Antibody Fv design against a sea cucumber SRCR domain protein

The target is an SRCR domain-containing protein from Stichopus japonicus, possibly just one domain of it: MTLRRGSNRGRVGGVRRLGGCRPILLTQHDILKVLLSTATLHPNIRLAGGDLHRKGRVEVLLDGEWGTICDDDWDYNDAFVFCRQLGFKDVDKVRRDAFFGEGTGQIFIDGIECDGTERSITDCPYTSNHNCIHSEDAGVVCTSGKRLD

The starting Fv is: VH: DVQLQESGPSLVKPSQTLSLTCSVTGDSDTDGYASWIRKFPGNRLEYMGYVKYKGKTYYNPSLKSRISITRDTSKNQYYLDLNSVTTEDTATYYCANQPLQYWGQGTLVTVSA VL: DIVLTQSPATLSVTPGNSVSLSCRASQSVPGNLHWYQQKSHESPRLLIKFASFLVSGIPSRFSGSGSGTDFTLSINSVETEDFGMYFCQQSQNRPLTFGGGTKLEIK

Modelled complex:
């Protein structure tokens, strides 16, 4: 989250309806340090389609391509593993039915059943053989706090 | 916030069916899961079972032949039916979400002749 | 069934002191162990999930530790609102089971 770009106050129109709250301004070096210190090296997962980096459609990198997870059996335990893998403390909300918009590409994972203690979402039992469509893409809102220590 | 509330009879006769309702309000995106738990006199808690978002259920084997947990998606309600009750089923009954973070207030059910 | 044995059954403490509550599982439950508080006439309140993860809104004086079969809930500087029952619960194997509880009471 940059900072100085804390966006030019002179902009008229198209600017935030967000009640005047402002992110803390961080240098690029500080942002990199935070990301590295949280041990959040996660090249194989991401959140997309949300207005903040802690929320969005759940996506995984498999076979060199980004794809989605079907919301069949998508529940708190699955979302918790995902949020923890990204370096967040917990789950705020579990989202279903493409709440953050439909993804593209393959739907790689269906019927996921994490126990909640897995270190990676792909360590949880799942199936790849499904009849899902992208209007069933799973999403999550992770808690606003990150594990910075 | 998600809120859960149990409702149903406070007194049930032996051999009857105990039927309770869990009504859920609040953010429905976290409400795709309901568990039933009961607390006996003497502070012993027992996990009874659950129903998930798309209807998958689990029942504690100790109750398997007597228990049914169902959901009405149009009403955002979950139901517990416990058949053939005895005085040993006297307990406070709770419904809760996953991961058992939001609990209802509990309803005391007494089974007595 | 996995049996959870909590000890002591009753723990008396003067407010301001620190305490530790024990939960022992009859077989390994790696990190699938959770802690609840229940005060008189209230519903259980989740404090700690997955052994050590403090639930949002729970005071930082609560912490959890352990893995496998031996788990501890710690309360630094007990406050008067902390008195009540504490239960552990495992989610490793079905059926999910609870411990018998520890009553934390004023000394």
């Amino acid at each position: 989250m940059t900072l100085r770009r804390g966006s030019n106050r002179g902009r008229v129109g198209g600017v935030r309806r967000l009640g005047g709250c402002r992110p803390i301004l961080l240098t690029q070096h500080d942002i990199l340090k935070v990301l590295l210190s949280t041990a959040t090296l996660h090249p194989n997962i991401r959140l997309a389609g949300g207005d903040l980096h802690r929320k969005g459609r759940v996506e995984v990198l498999l076979d060199g391509e980004w794809g989605t997870i079907c919301d069949d059996d998508w529940d708190y335990n699955d979302a918790f593993v995902f949020c923890r893998q990204l370096g967040f403390k917990d789950v705020d909300k579990v989202r279903r039915d493409a709440f953050f918009g439909e993804g593209t590409g393959q739907i790689f994972i269906d019927g996921i059943e994490c126990d909640g203690t897995e270190r990676s979402i792909t360590d949880c039992p799942y199936t790849s053989n499904h009849n899902c469509i992208h209007s069933e893409d799973a999403g999550v809102v992770c808690t606003s706090g990150k594990r910075l220590d | 916030d998600v809120q859960l509330q149990e409702s149903g009879p406070s007194l049930v006769k032996p051999s009857q069916t105990l039927s309770l309702t869990c009504s859920v309000t609040g953010d429905s995106d976290t409400d795709g899961y309901a568990s039933w738990i009961r607390k006996f006199p003497g502070n012993r808690l027992e996990y009874m079972g659950y129903v998930k978002y798309k209807g998958k259920t689990y029942y504690n084997p100790s109750l398997k032949s007597r228990i049914s947990i169902t959901r009405d998606t149009s009403k955002n309600q979950y139901y517990l039916d416990l058949n053939s009750v005895t005085t040993e089923d006297t307990a406070t009954y709770y419904c809760a979400n996953q991961p058992l973070q939001y609990w209802g207030q509990g309803t005391l059910v007494t089974v007595s002749a | 069934d996995i049996v959870l044995t909590q000890s002591p059954a009753t723990l008396s403490v003067t407010p301001g002191n620190s305490v530790s509550l024990s939960c022992r599982a009859s077989q390994s439950v790696p990190g699938n162990l959770h802690w609840y508080q229940q005060k008189s006439h209230e519903s259980p309140r989740l404090l700690i999930k997955f052994a050590s993860f403090l639930v949002s809104g729970i005071p930082s004086r609560f912490s959890g530790s352990g893995s496998g079969t031996d788990f501890t809930l710690s309360i630094n500087s007990v406050e008067t609102e902390d008195f009540g029952m504490y239960f552990c619960q495992q989610s490793q194997n079905r059926p999910l089971t609870f411990g018998g509880g520890t009553k934390l009471e004023i000394k």

The site has an aromatic helical patch (Tyr76, Asn77, Phe80, Arg84), a largely basic stretch (Lys93 to Arg96) and acidic loops carrying Asp71 to Asp73, Asp75, Asp90, Asp97, Glu113 and Asp115. H: and L: mark the binder's heavy and light chains, unprefixed residues are the target's, and numbering is sequential along each chain. All structures and binding effects here come from a prediction model, with nothing measured at the bench.

1. H:Gln98→Glu, L:Ser91→Tyr and L:Gln92→Tyr versus the start: predicted stronger. In CDR-H3, H:Glu98 keeps the hydrogen bond to the Tyr76 backbone and adds a salt bridge to Arg96, despite lying near the like-charged Asp75. L:Tyr92 now rests against Asp115, while L:Tyr91 finds no steady partner. Either new contact could contribute, and this mutant becomes the working design.

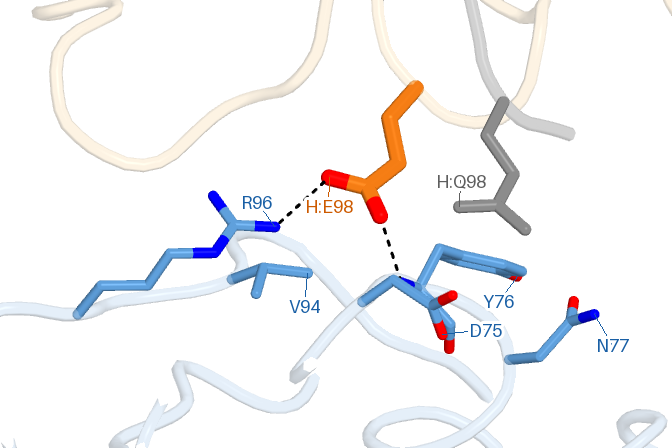
H:Gln98→Glu beside Asp75, Tyr76 and Arg96, with the old side chain gray, the new one orange and target residues blue. Here and below, any dashes link polar atoms that lie close in one sampled model; a bond that most other predictions lack is treated as absent in the text.

2. Predicted binding with H:Thr30→Tyr, H:Tyr33→Phe and H:Glu98→Gln resembles that of the working design. The pose shifts, H:33 and H:98 both let go of Arg96, and H:30 stays out of contact. H:Lys56 gains a salt bridge to Glu113 as H:Lys52 loses one to Asp73, so gains may offset losses. The working design stays.

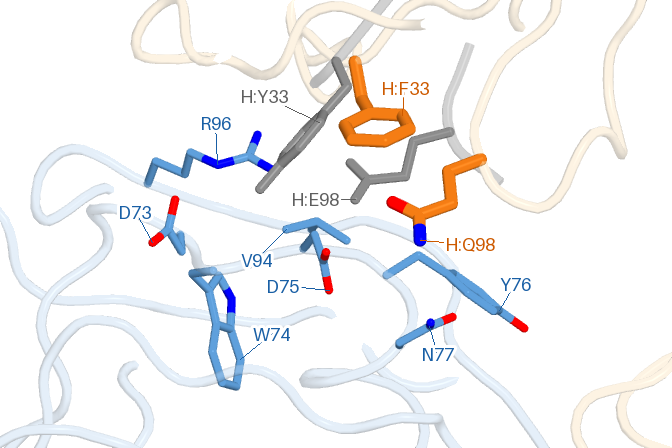
H:Glu98→Gln and H:Tyr33→Phe near Asp75, Tyr76 and Arg96.

3. Under H:Tyr53→Arg, H:Lys54→Arg and L:Phe50→Ser, modelled binding is greatly impaired. No reliable pose emerges, so only the old contacts offer clues. H:Tyr53 lay against Asp71, Arg96 and Asp97, H:Lys54 paired with nearby carboxylates, and L:Phe50 in CDR-L2 covered Tyr76 and Phe80. Serine is probably too small to replace that ring.

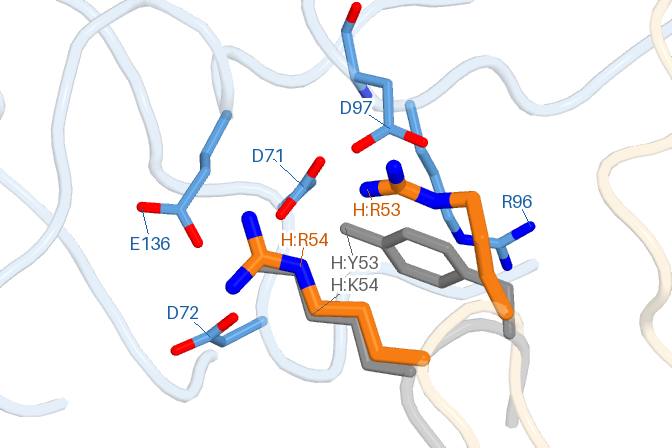
H:Tyr53→Arg and H:Lys54→Arg, laid onto the earlier pose, near Asp71, Asp72 and Arg96.

4. If H:Lys52→Met, H:Tyr53→Ile and H:Pro99→His are introduced, the computed verdict is improvement. In CDR-H2, H:52 trades its Asp73 salt bridge for packing against Arg96, whose long aliphatic stem suits methionine. H:Ile53 drops the tyrosine's contacts, and H:His99 meets Tyr76 as proline did. H:Lys54 loses its bridges to Asp71, Asp72 and Glu136, suggesting that those were dispensable. All three substitutions carry forward.

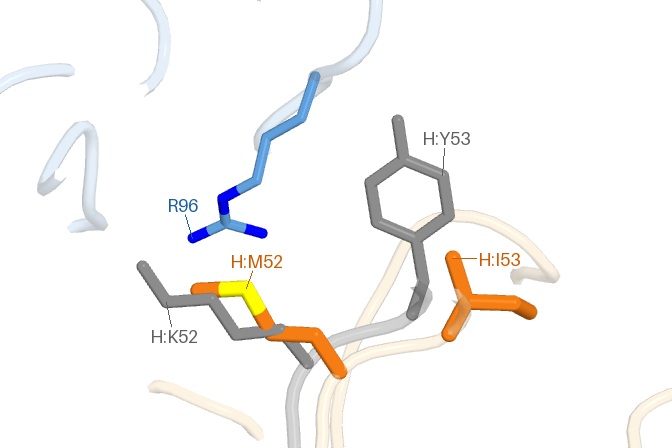
H:Lys52→Met and H:Tyr53→Ile beside Arg96, with the old binder laid onto the new pose.

5. With L:Lys49→Met, L:Tyr91→Thr and L:Tyr92→Asn, predicted affinity falls sharply. The complex cannot be placed with confidence. Framework residue L:Lys49 had a hydrogen bond to Tyr76 and a salt bridge to Asp90, both needing the amine that methionine lacks. Losing the L:Tyr92 ring from Asp115 may also hurt, whereas L:Tyr91 bonded to Asn77 through its backbone.

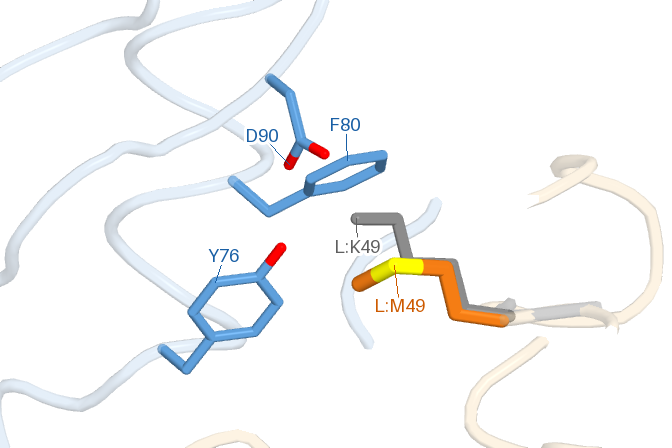
L:Lys49→Met, laid onto the earlier pose, near Tyr76, Phe80 and Asp90.

6. H:Asp29→Leu, H:Glu98→Ile, L:Gly31→Ser and L:Phe50→Tyr make for a much worse predicted binder. There is no dependable pose, but aliphatic side chains cannot keep the salt bridges from H:Asp29 to Arg95 and H:Glu98 to Arg96. The light-chain substitutions also add bulk near Asp115 and Thr117, so the cause may lie on either chain.

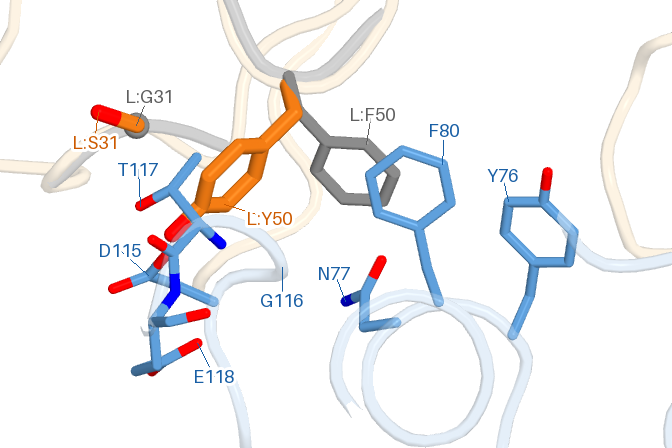
L:Phe50→Tyr and L:Gly31→Ser, laid onto the earlier pose, near Tyr76, Phe80 and Thr117.

7. H:Asp31→Lys, H:His99→Lys and L:Phe50→Tyr versus the working design: predicted far weaker. Again the pose is uncertain. H:Asp31 sat at the edge of Arg95, where lysine could be repelled, and H:Lys99 takes a ring away from Tyr76. The added hydroxyl at L:50 may also fit poorly against the aromatic patch.

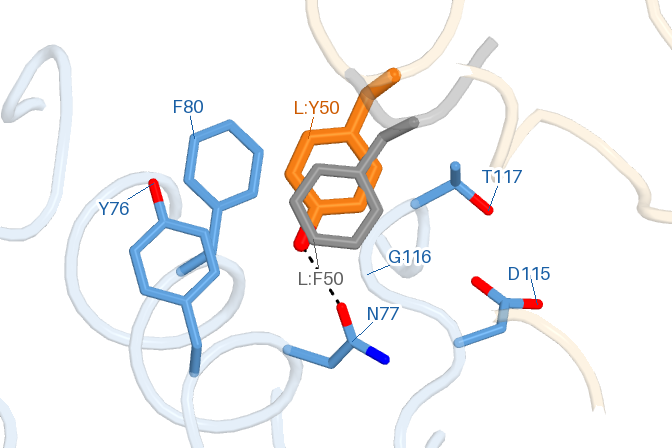
L:Phe50→Tyr among Tyr76, Asn77 and Phe80.

8. Computed binding with H:Tyr33→Phe, H:Met52→Lys, H:Glu98→Gln and H:His99→Asn trails far behind the working design. The pose shifts, and H:33, H:52 and H:98 all lose Arg96, though H:Asn99 still touches Tyr76. H:Lys52 bridges to Asp73 and H:Lys54 regains Asp71 and Glu136. These extra ion pairs apparently cannot make up for what is lost, which includes the hydrogen bond from L:Asn32 to Asn77.

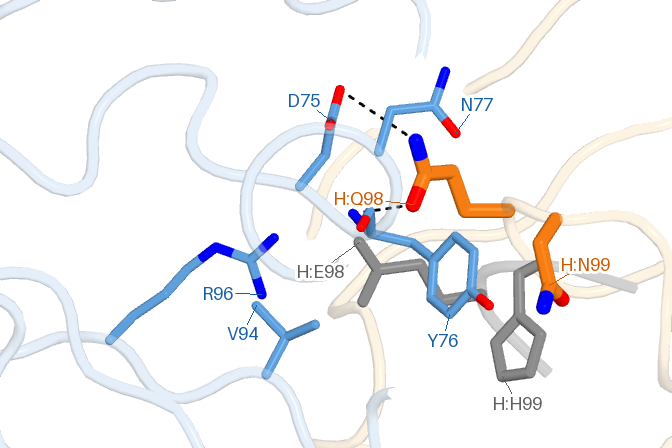
H:Glu98→Gln and H:His99→Asn near Asp75, Tyr76 and Arg96.

9. Under H:His99→Tyr, L:Gly31→Tyr and L:Phe50→Tyr, expected binding is severely impaired. L:Tyr50 keeps Tyr76 and Phe80 and hydrogen bonds to Asn77, but loses the loop from Asp115 to Thr117. L:Pro30 also leaves Asp115, L:Tyr31 only grazes Thr117, and H:Tyr99 stays on Tyr76. A poorer fit against that loop is a plausible cause.

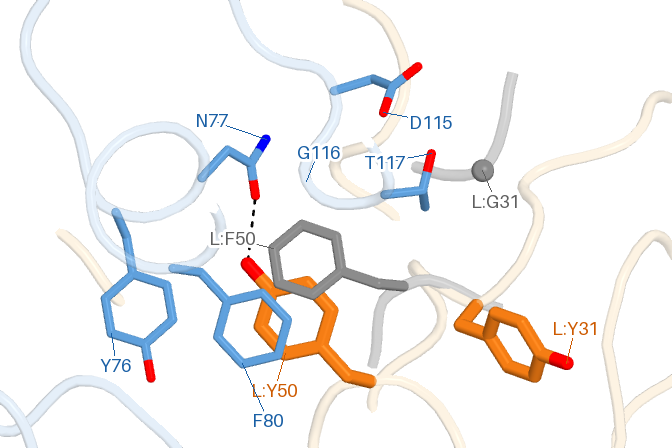
L:Phe50→Tyr and L:Gly31→Tyr near Asn77, Phe80, Asp115 and Thr117.

10. If H:Thr30→Phe, H:Lys56→Arg and L:Asn93→Lys go in, the prediction is improved binding. H:Lys56 only brushed Asp73, whereas arginine's broad guanidinium group pairs with both Asp72 and Asp73. The other two positions have no steady contact before or after, making arginine the likeliest contributor, although it is not tested alone. This becomes the working design.

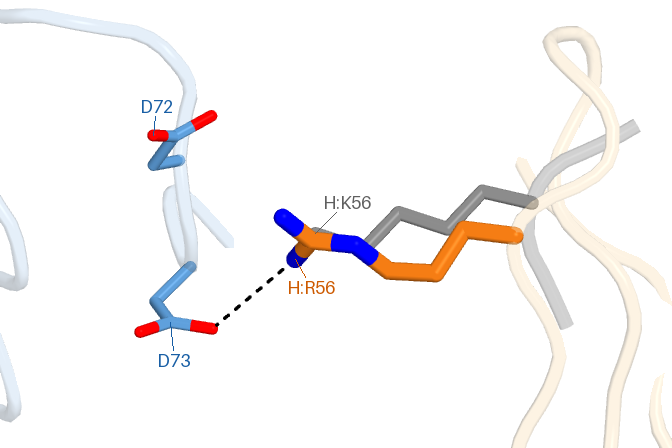
H:Lys56→Arg beside Asp72 and Asp73.

11. With H:Tyr33→Val, H:Gln101→Ala and L:Leu54→Ser, modelled affinity holds about steady. H:33 only skims Arg96 with either side chain, and the other two positions lie off the interface, which probably explains the tolerance. H:Asp31 loses a salt bridge to Arg95 at no evident net cost. These substitutions are not adopted.

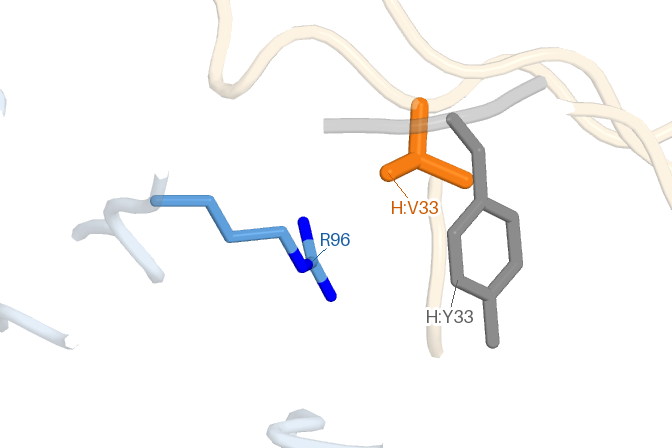
H:Tyr33→Val beside Arg96.

12. H:Tyr33→Met, L:Gly31→Val and L:Phe53→Glu make for a far poorer binder in the prediction. No trustworthy pose results. The first two positions had only marginal contacts, but L:Phe53 lay against Phe80 and Arg84. Glutamate removes that aromatic surface and puts negative charge near Asp90, while valine at L:31 might crowd the Asp115 loop.

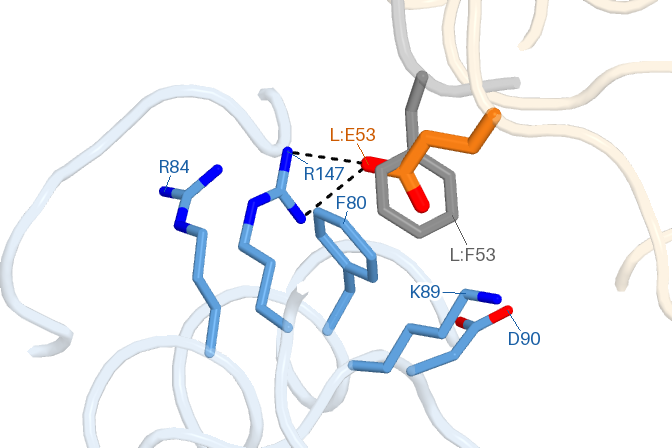
L:Phe53→Glu near Phe80, Arg84 and Asp90.

13. H:Tyr33→Val, H:Gly55→Ser, L:Tyr91→Asn and L:Pro95→Gln versus the working design: predicted stronger. L:91 keeps its backbone hydrogen bond to Asn77, H:33 remains marginal, and the other two have no lasting target contact. Elsewhere, H:Ile53 settles against Arg96 and H:Asp31 loses Arg95. The contacts do not clearly explain the gain. All four substitutions carry forward.

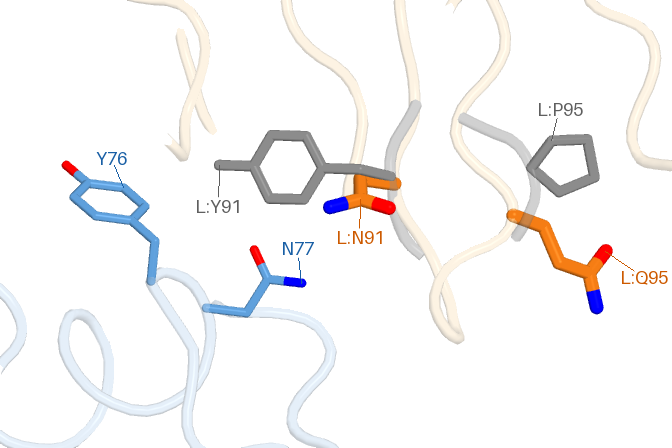
L:Tyr91→Asn and L:Pro95→Gln, shown with Tyr76 and Asn77.

14. Predicted binding with H:Asp29→Glu, H:His99→Lys and L:Asn91→Ser falls far short of the working design. The pose is unresolved. H:Asp29 in CDR-H1 bridged both Lys93 and Arg95, a geometry that a longer acid may miss. H:99 also loses the ring that met Tyr76, while the backbone bond from L:91 to Asn77 could in principle survive.

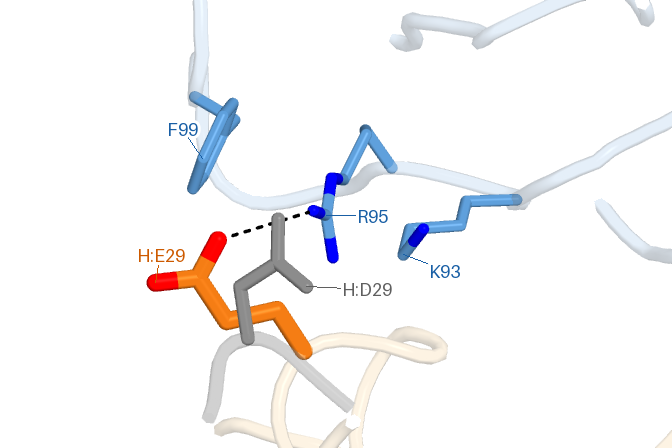
H:Asp29→Glu near Lys93, Arg95 and Phe99.

15. Under H:Glu98→Met, L:Phe50→Arg, L:Tyr92→Phe and L:Lys93→Ala, computed binding is heavily impaired. With no credible pose, the reasons are tentative. Methionine cannot form the Arg96 salt bridge, and arginine puts a charge where a phenyl ring covered Tyr76 and Phe80. The CDR-L3 substitutions also trim side chains that touched Asp115 and Glu113.

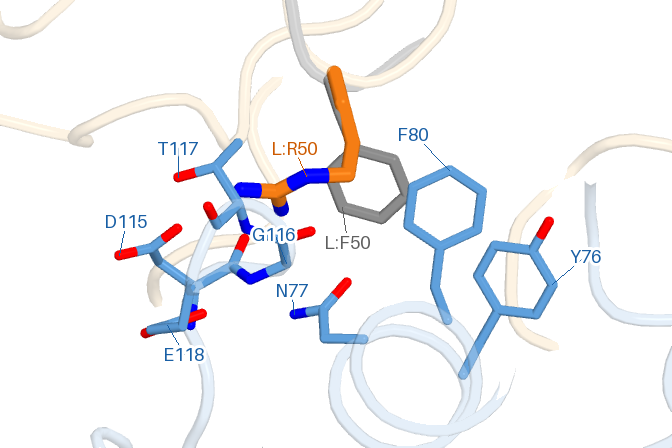
L:Phe50→Arg, laid onto the earlier pose, near Tyr76, Asn77 and Phe80.

16. With H:Asp29→Glu, L:Gly31→Ile and L:Tyr92→Asp, predicted affinity drops steeply. H:Glu29 holds Arg95 but loses Lys93, so keeping the charge does not keep the contacts. L:Asp92 hardly reaches Asp115 and may be repelled by it. L:Ile31 presses against Gly116 and Thr117 while L:Phe50 loses Gly116, suggesting that the new bulk displaces a neighbour. The salt bridge from L:Arg94 to Asp73 also disappears.

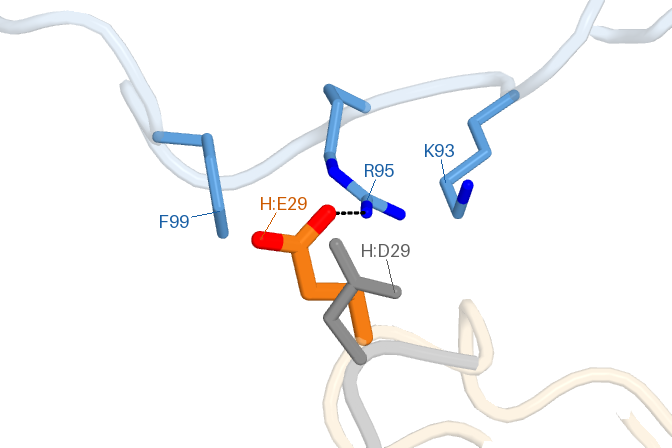
H:Asp29→Glu with Lys93, Arg95 and Phe99.

The best design is mutant 13, which accumulates the substitutions of mutants 1, 4, 10 and 13. It has a confidently modelled interface and is predicted to bind far better than the start.

Its sequence is: VH: DVQLQESGPSLVKPSQTLSLTCSVTGDSDFDGVASWIRKFPGNRLEYMGYVMIKSRTYYNPSLKSRISITRDTSKNQYYLDLNSVTTEDTATYYCANEHLQYWGQGTLVTVSA VL: DIVLTQSPATLSVTPGNSVSLSCRASQSVPGNLHWYQQKSHESPRLLIKFASFLVSGIPSRFSGSGSGTDFTLSINSVETEDFGMYFCQQNYKRQLTFGGGTKLEIK

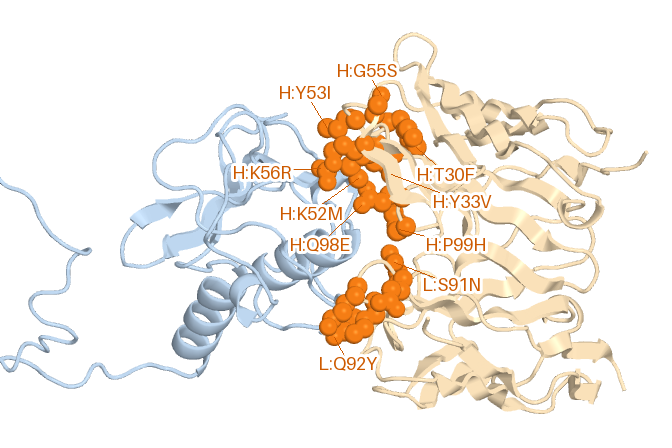
The whole final complex, with the target pale blue, the binder pale orange and side chains that differ from the start as orange spheres.

Since substitutions always come in groups, the preferences at single positions are inferences. At the helical patch, the predictions favor phenylalanine at L:50 and L:53 against Phe80, H:His99 against Tyr76, and L:Lys49 linking Tyr76 with Asp90. Along the basic stretch, they favor the short acid H:Asp29 for Lys93 and Arg95, with H:Met52, H:Ile53 and H:Glu98 around Arg96, although glutamine at H:98 is tolerated in one background. At the acidic loops, they favor H:Arg56 near Asp72 and L:Tyr92 on Asp115.

The predictions argue against replacing L:Phe50, even with tyrosine, enlarging L:Gly31, lengthening or neutralizing H:Asp29, and putting acids at L:53 or L:92. They also disfavor giving up the contacts around Arg96 for extra salt bridges elsewhere. Peripheral positions such as H:30 and H:33 appear to leave more room for variation.